# Nanobody design against an NFACT RNA-binding domain

The target is an NFACT RNA-binding domain-containing protein from a viral metagenome, and the sequence used may be just one domain of it. The binding site spans an exposed strand and nearby loops.

Target sequence: MKTENVYINALKKEIVFYIGQNQTENFEIIDKCTINDLWFHANNISSCHVVCKLPDKFSKKEMHYIIKVDALLCKNNTNKLKSIKNVEIMYTYIKNIVKTELPGCVISQNTKTIIC

Starting nanobody: DVQLVESGGGSVQAGGSLRLSCAASGKPFSRYAFGWFRQAPGKEREGVAAGSGSFRNAYYADSVKGRFTVSLDNAENTVYLQMNSLKPEDTALYYCAAVRIRPGGSVQINSFDYWGQGTQVTVSS

In silico complex, binder last:
């Protein structure tokens, strides 16, 4: 798996992002986070999965910035998507996803989207 | 294509139990996720439980956690919903549904493609 540490000045904290580089890792990174952390995937297209550990406290503005970073990581680490404009990335809390028995495939609910 | 036939619905008093069955035929079972959904009169259809394979990891709606269990009989290609401690608010038409899954993909609970005709569950006070 690929690990990104991003310092966010507004939070004065590093946020940890995990990026799955294959179907096995797409499942493993979910286990590194908790049910209240975020999970990201390209909408309607196979992609790498991205999860991040949320800080204990943050504002709506900070949350929005964290979401943008996750979405860009998801897009930029998916070779077929990184050069495409206006990619739709979906996200939800880990509590809203369930692993299937097909490697790297999940069932999700209560998803939101962001374009990047 | 996957064909789905539900059975096991009926009437039961509050606190009782029912077991719904969904017989699946057609395409290989391993290529699909399966779910149970319900719709009460005047309400939108909601996901109740979903998963794949052995259902080792299954989604459950908050309203049914600890009371309902989804499972699979591999030999019979049948998905079950065991419903315990039933409440009047569980009264609904219950559907089995399926969707194709792929490695590395994501399937949203509201995007299942194949549906059975439904089986009625009525829970009286």
């Amino acid at each position: 798996m690929k690990t990104e540490n991003v310092y966010i000045n507004a939070l004065k904290k590093e946020i940890v992002f995990y990026i799955g580089q294959n179907q096995t890792e797409n499942f493993e990174i979910i286990d590194k986070c908790t049910i209240n952390d975020l999970w990201f995937h390209a909408n309607n297209i196979s992609s790498c999965h991205v999860v991040c550990k949320l800080p204990d406290k943050f504002s709506k503005k900070e949350m929005h910035y964290i979401i943008k970073v996750d979405a860009l990581l998801c897009k930029n680490n998916t070779n077929k998507l990184k050069s495409i404009k206006n990619v739709e990335i979906m996200y939800t809390y880990i509590k809203n996803i369930v692993k299937t028995e097909l490697p790297g495939c999940v069932i999700s609910q209560n998803t939101k989207t962001i374009i990047c | 294509d996957v064909q789905l036939v539900e059975s096991g619905g009926g009437s039961v008093q509050a606190g009782g139990s029912l077991r719904l069955s969904c017989a699946a035929s057609g395409k290989p079972f391993s290529r699909y996720a399966f779910g149970w959904f319900r719709q009460a009169p005047g309400k939108e259809r909601e996901g109740v439980a979903a998963g794949s394979g052995s259902f080792r990891n299954a989604y459950y709606a908050d309203s049914v956690k600890g009371r309902f269990t989804v499972s699979l009989d591999n030999a019979e290609n049948t998905v079950y919903l065991q419903m315990n401690s039933l409440k009047p608010e569980d009264t609904a038409l219950y559907y089995c549904a399926a969707v194709r899954i792929r490695p590395g993909g994501s399937v949203q609970i509201n995007s299942f493609d194949y549906w059975g005709q439904g089986t009625q569950v009525t829970v009286s006070s």

Both chains are numbered sequentially, without an antibody numbering scheme. At the start, the nanobody's CDR3 pairs backbone to backbone with target Val106 and Ser108, while CDR2 reaches target Val98, Glu101 and Gln109. All structures and binding effects described here come from computer prediction, not laboratory testing. Each step is compared with the working design, the best variant up to that point.

## Step 1: S54T and R102S

S54T in CDR2 and R102S in CDR3 leave predicted binding about unchanged. Threonine keeps a hydroxyl at binder position 54 and still hydrogen bonds to target Glu101, now through its backbone too. Binder Ser102, like the arginine, only grazes target Leu102 and Cys105. Neither substitution is kept.

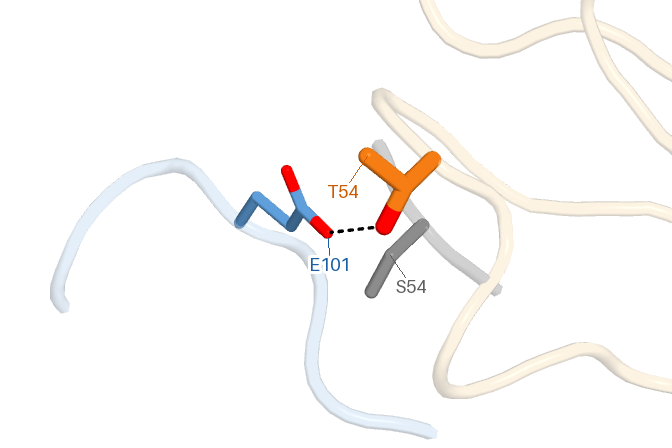
S54T beside target Glu101, with the old side chain gray, the new one orange and target residues blue. In every panel, a dashed line is a polar contact in that particular model; the text follows the consensus of the predictions, so the two can differ.

## Step 2: I101L

With I101L in CDR3, the predicted effect is neutral. Leucine packs against target Thr100, Leu102 and Cys105 just as isoleucine does, so this patch seems to accept either isomer. Binder Ile101 stays.

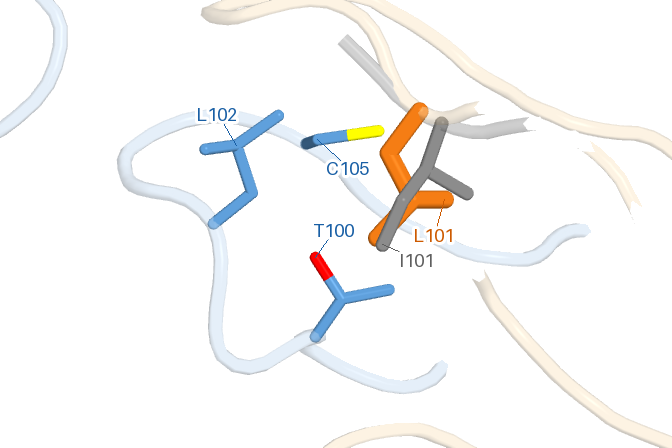
I101L with target Thr100, Leu102 and Cys105.

## Step 3: S52T

The CDR2 substitution S52T performs about like the working design in silico. The hydrogen bond to the backbone of target Glu101 survives, and the larger side chain adds packing on target Thr100. The extra contact brings no evident benefit, and serine is retained.

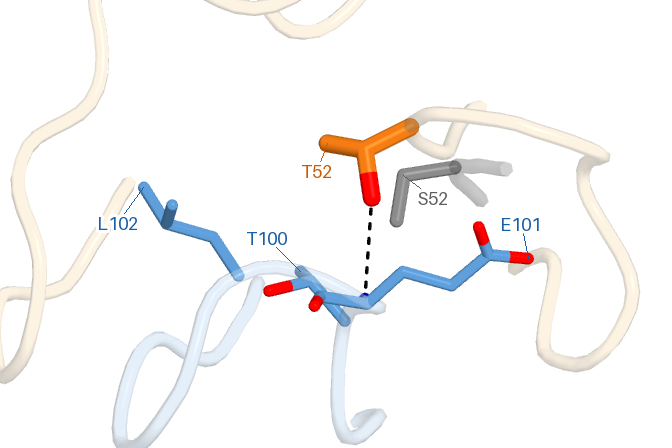
S52T with target Thr100, Glu101 and Leu102.

## Step 4: G53A and V107M

Combining G53A in CDR2 with V107M in CDR3 reduces predicted binding. Binder Ala53 loses the glycine's faint contact with target Glu101, while binder Met107 preserves the backbone pairing with target Val106 and Ser108. These contacts do little to explain the decline, which cannot be assigned to either substitution. Both are dropped.

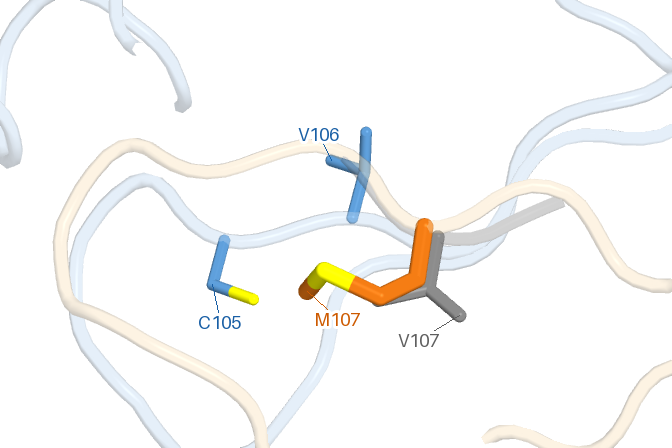
V107M with target Cys105 and Val106.

## Step 5: S30G, S54F, Y59T and G105R

Predicted binding holds roughly level with S30G in CDR1, S54F and Y59T in CDR2, and G105R in CDR3. Binder position 30 remains peripheral. Binder Phe54 lacks the hydroxyl that bonded to target Glu101, while binder Thr59 still packs on target Val98 and hydrogen bonds to target Gln109.

Binder Arg105 loses the glycine's backbone bond to target Val106 and only brushes target Asn44, Gly104 and Cys105. Neighboring contacts rearrange, perhaps offsetting these losses. The set is not adopted.

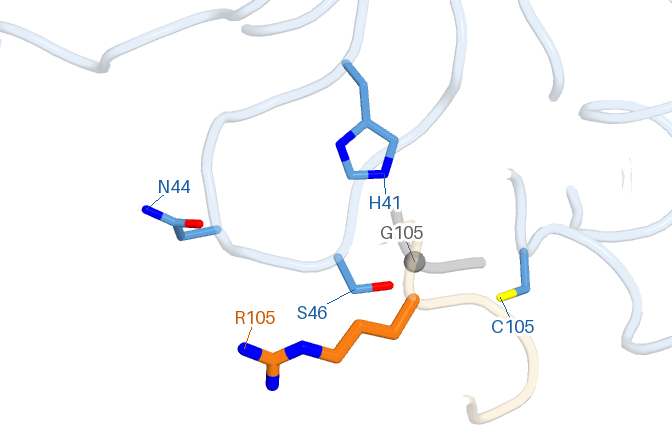
G105R with target His41, Asn44, Ser46 and Cys105.

## Step 6: Q108K and I109L

The CDR3 pair Q108K and I109L outperforms the working design in silico. Binder Gln108 packs on target Met90 and Thr111 and hydrogen bonds to the latter, whereas the longer lysine hydrogen bonds to target Asn43. Binder Leu109 keeps the backbone pairing with target Ser108 and packing on target Gln109, and adds hydrophobic contact with target Ile107.

Either change could account for the gain, which comes despite lost hydrogen bonds from binder Tyr59 to target Gln109 and from binder Ser106 to target Ser108. Both substitutions enter the working design.

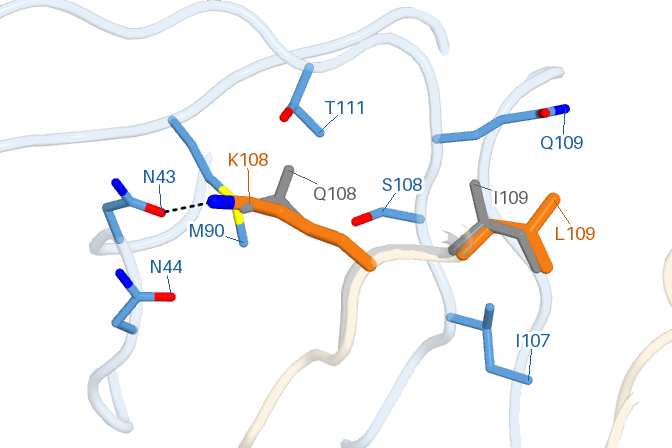
Q108K and I109L with target Asn43, Met90, Ile107, Ser108 and Gln109.

## Step 7: G104N

The predicted effect of G104N in CDR3 is positive. The glycine offers only backbone hydrogen bonds, to target His41 and Pro103. Asparagine keeps these, packs on target Gln23, hydrogen bonds to target Asn26 and adds a backbone bond to target Ser47. Nearby, binder Ser106 regains its bond to target Ser108.

A short amide that can both donate and accept hydrogen bonds appears well suited to this polar corner. As the only substitution, G104N can be credited with the gain, and it is carried forward.

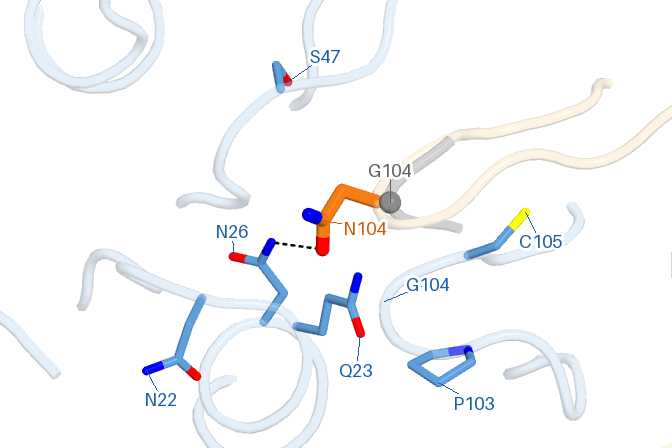
G104N with target Gln23, Asn26, Ser47 and Pro103.

## Step 8: I101L

Applied to the updated working design, I101L makes no appreciable difference to predicted binding. Binder Ile101 now packs on target Leu102 and Cys105, and leucine reaches target Thr100 as well. The isomers again look interchangeable, and isoleucine remains.

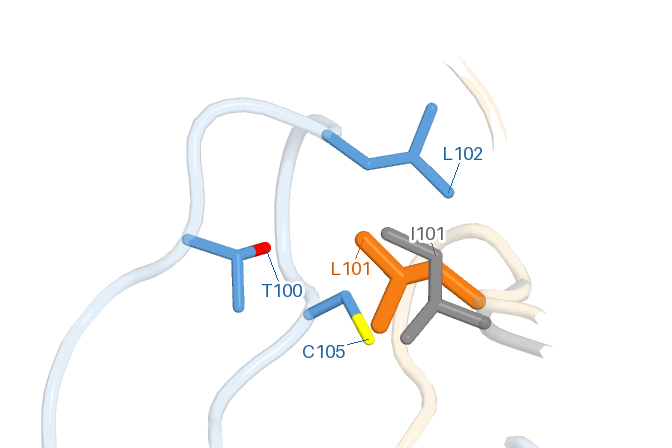
I101L alongside target Thr100, Leu102 and Cys105.

## Step 9: I101V

I101V, at the same CDR3 position, underperforms in silico. Valine still packs on target Leu102 and Cys105, so the contacts offer no clear explanation. Being a carbon shorter, it may fit less snugly in this particular loop arrangement. It is not kept.

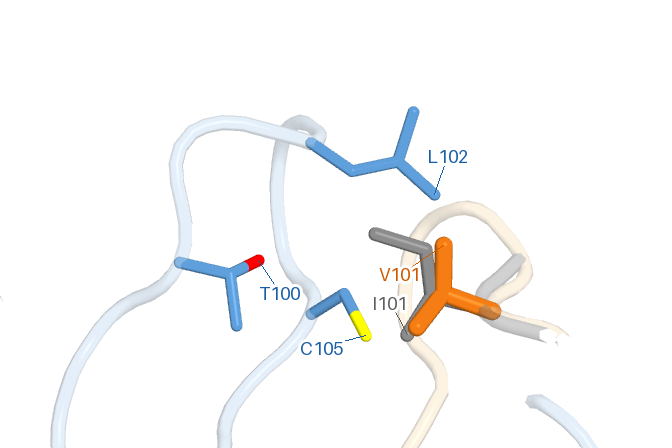
I101V with target Thr100, Leu102 and Cys105.

## Step 10: N57S, N104G, G105S and S106H

N57S in CDR2, together with N104G, G105S and S106H in CDR3, sharply reduces predicted binding. Binder position 57 stays marginal, and binder Ser105 keeps the backbone bond to target Val106. Returning binder position 104 to glycine removes its contacts with target Gln23, Asn26, His41 and Ser47. Binder His106 still hydrogen bonds to target Ser108 and packs on target Trp39, but trades target His41 for Met90.

Given step 7, losing the asparagine probably contributes, and the bulky histidine may add to the cost. The working design stands.

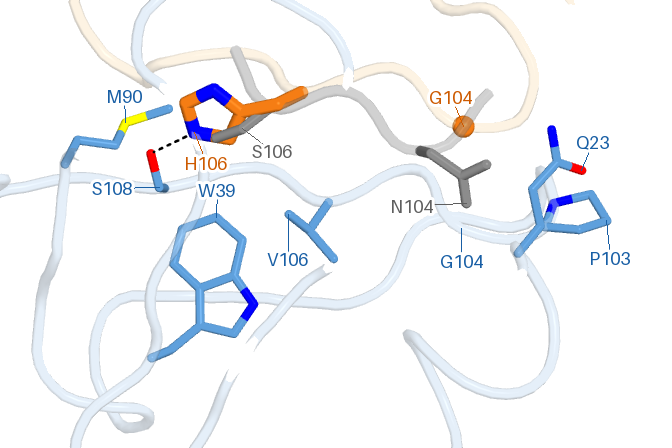
N104G and S106H with target Gln23, Trp39, Met90, Pro103 and Ser108.

## Step 11: P28G, N57Y, I101G and R102Y

Predicted binding improves with P28G in CDR1, N57Y in CDR2, and I101G and R102Y in CDR3. Binder position 28 has no stable target contact before or after. Binder Tyr57 packs on target Lys99 and Thr100, where asparagine only skimmed the surface. Binder Tyr102 replaces a loosely engaged arginine and lies against target His41, Asn44, Ile45 and Ser46. Binder Gly101 gives up the isoleucine's packing, although binder Ser52 now packs on target Leu102.

The broad tyrosine rings plausibly drive the gain by covering underused surface, and glycine may give CDR3 freedom to adjust. No substitution is tested alone, and all four join the working design.

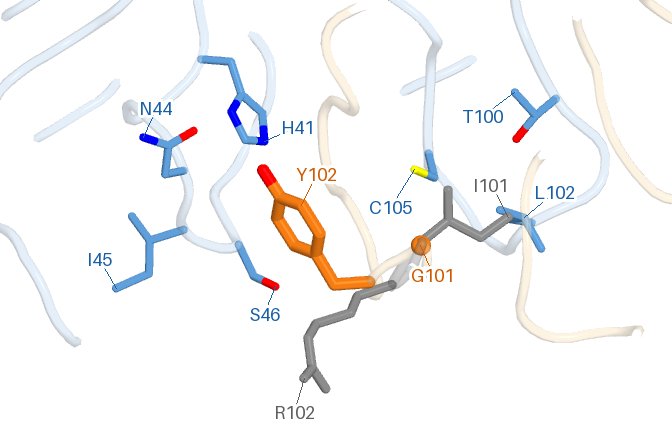
R102Y and I101G with target His41, Asn44, Ile45, Ser46, Leu102 and Cys105.

## Step 12: A58V and Y59S

A58V and Y59S in CDR2 have a strongly negative predicted effect. Beforehand, binder Ala58 lightly touches target Val98, and binder Tyr59 lightly touches target Val98 and Gln109. The variant yields no reliable bound structure, so its contacts cannot be read.

Threonine is tolerated at binder position 59 in step 5, in a different background, so the ring is not always required. The branched valine or smaller serine might disturb the shape of CDR2. Both are discarded.

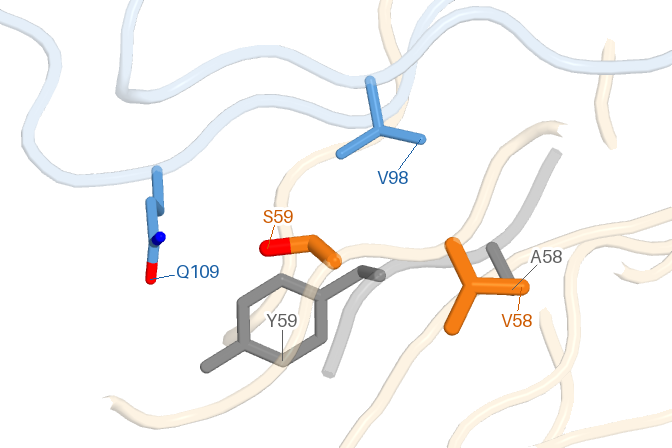
Y59S and A58V with target Val98 and Gln109.

## Step 13: S106I

On its own, S106I in CDR3 greatly reduces predicted binding. Isoleucine packs on target Trp39, His41 and Met90, as serine does, but cannot form the side-chain hydrogen bond to target Ser108. Binder Tyr102 also loses its packing on target Asn44 and Ile45.

The missing bond is probably not the whole cause, since step 6 improves without it and step 10 declines with it. Extra bulk may displace the loop, despite the inviting hydrophobic neighbors. Serine stays.

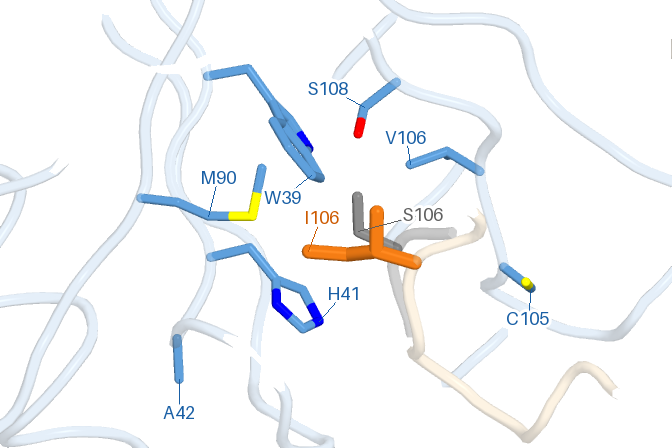
S106I with target Trp39, His41, Met90 and Ser108.

## Step 14: N110S

For N110S in CDR3, predicted binding is essentially unchanged. Neither side chain makes a lasting target contact, which fits the indifference to this small polar exchange. The working design keeps asparagine.

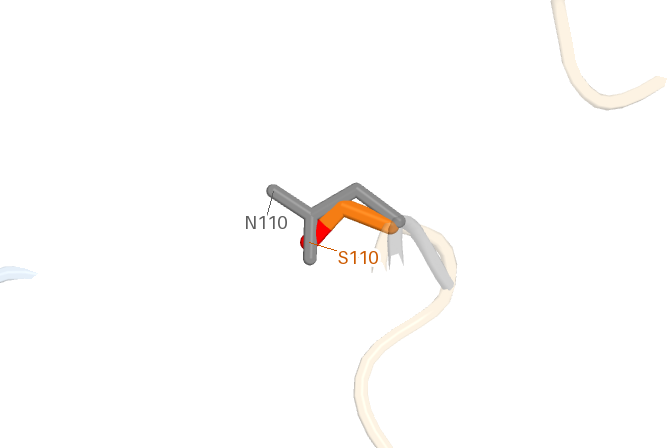
N110S, with no target residue close enough to be drawn.

## Step 15: R31Y and S111G

R31Y in CDR1 and S111G in CDR3 roughly match the working design in silico. Binder Tyr31 only grazes target Leu102, as arginine does, and binder position 111 remains unengaged. Binder Lys108 loses a hydrogen bond to target Asn44 without apparent cost. An aromatic ring seems to add little this far out, and neither substitution is adopted.

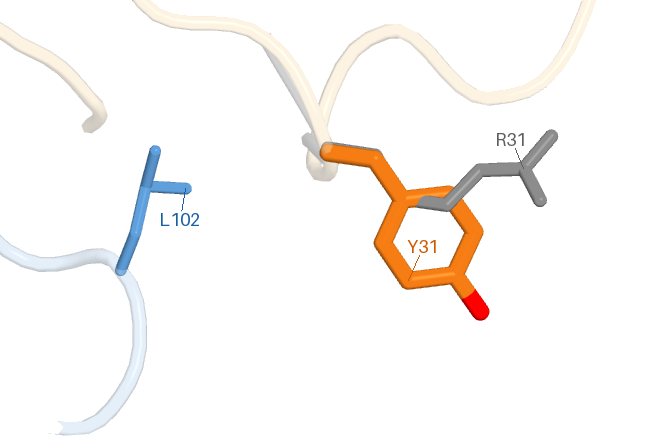
R31Y with target Leu102.

## Step 16: Y102K and N104A

The CDR3 substitutions Y102K and N104A underperform by a wide margin in silico. Lysine removes the ring lying against target His41, Asn44, Ile45 and Ser46, and alanine removes the amide engaging target Gln23 and Asn26. No trustworthy complex is predicted, so the new contacts are unknown. Losing both anchors is a plausible cause, though their shares cannot be separated. Neither change is kept.

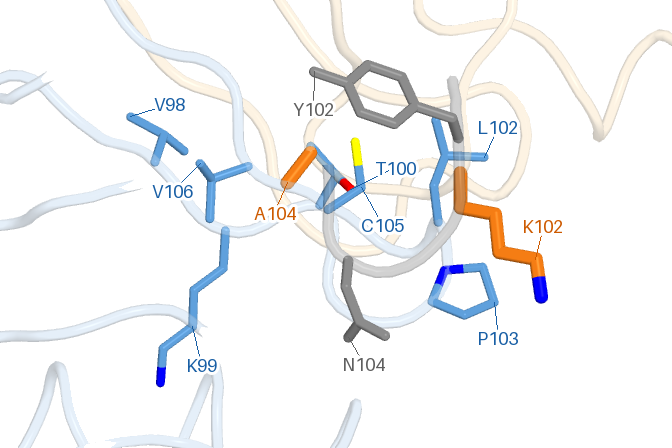
N104A and Y102K, laid onto the earlier design's pose, with target Thr100, Leu102, Pro103, Cys105 and Val106.

## Step 17: F29L, R31Y, G101L and S106P

With F29L and R31Y in CDR1 and G101L and S106P in CDR3, the predicted effect is strongly negative. Neither new CDR1 residue holds a target contact. Binder Leu101 restores packing on target Thr100, Leu102 and Cys105, but binder Ser52 loses target Leu102, and binder Ser54 and Arg56 lose backbone bonds to target Glu101.

Binder Pro106 still packs on target Trp39, His41 and Met90, yet loses the bond to target Ser108 and constrains the backbone. Step 13 makes this position a likely contributor, without excluding the others. The set is dropped.

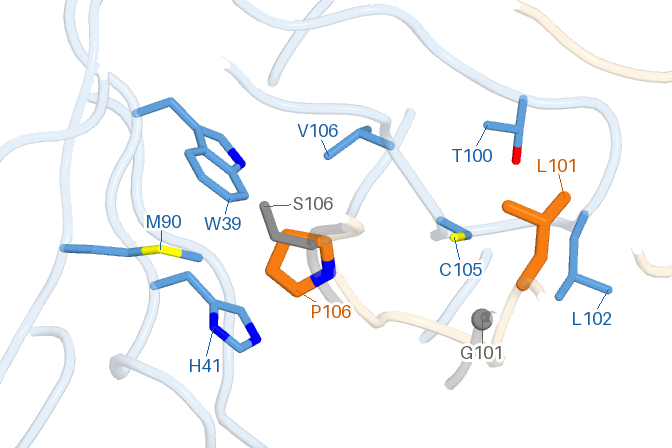
S106P and G101L with target Trp39, His41, Met90, Thr100, Leu102 and Cys105.

## The final design

The best design overall comes from step 11 and carries P28G, N57Y, I101G, R102Y, G104N, Q108K and I109L. It far outperforms the starting nanobody in silico, and its interface is predicted with confidence.

Final sequence: DVQLVESGGGSVQAGGSLRLSCAASGKGFSRYAFGWFRQAPGKEREGVAAGSGSFRYAYYADSVKGRFTVSLDNAENTVYLQMNSLKPEDTALYYCAAVRGYPNGSVKLNSFDYWGQGTQVTVSS

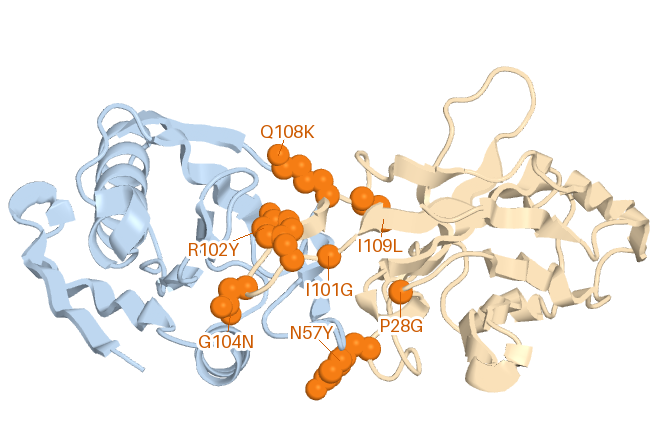
The whole final complex, with the target pale blue, the binder pale orange and side chains that differ from the start as orange spheres.

## What this target wants from a binder

The predictions favor a CDR3 whose backbone pairs with target Val106 and Ser108 through binder positions 105, 107 and 109. The clearest side-chain preferences, each backed by a single substitution, are asparagine at binder position 104, facing target Gln23 and Asn26, and a small serine at binder position 106, bonding to target Ser108.

Other favored features are supported only in combination. They are tyrosine at binder position 102 against target His41 and the Asn44 to Ser46 loop, lysine at 108 reaching target Asn43 and Asn44, and leucine at 109 against target Ile107. In CDR2, the preferred arrangement places binder Tyr57 on target Lys99 and Thr100, with small hydroxyl residues at binder positions 52 and 54 near target Glu101.

Binder position 101 appears to depend on context: isoleucine or leucine is preferred to valine in the earlier designs, while glycine accompanies the tyrosines. Changes at binder positions 31, 110 and 111 offer little. The predictions argue against bulky or rigid residues at binder position 106, removing the amide at 104, and the pairs G53A with V107M and A58V with Y59S.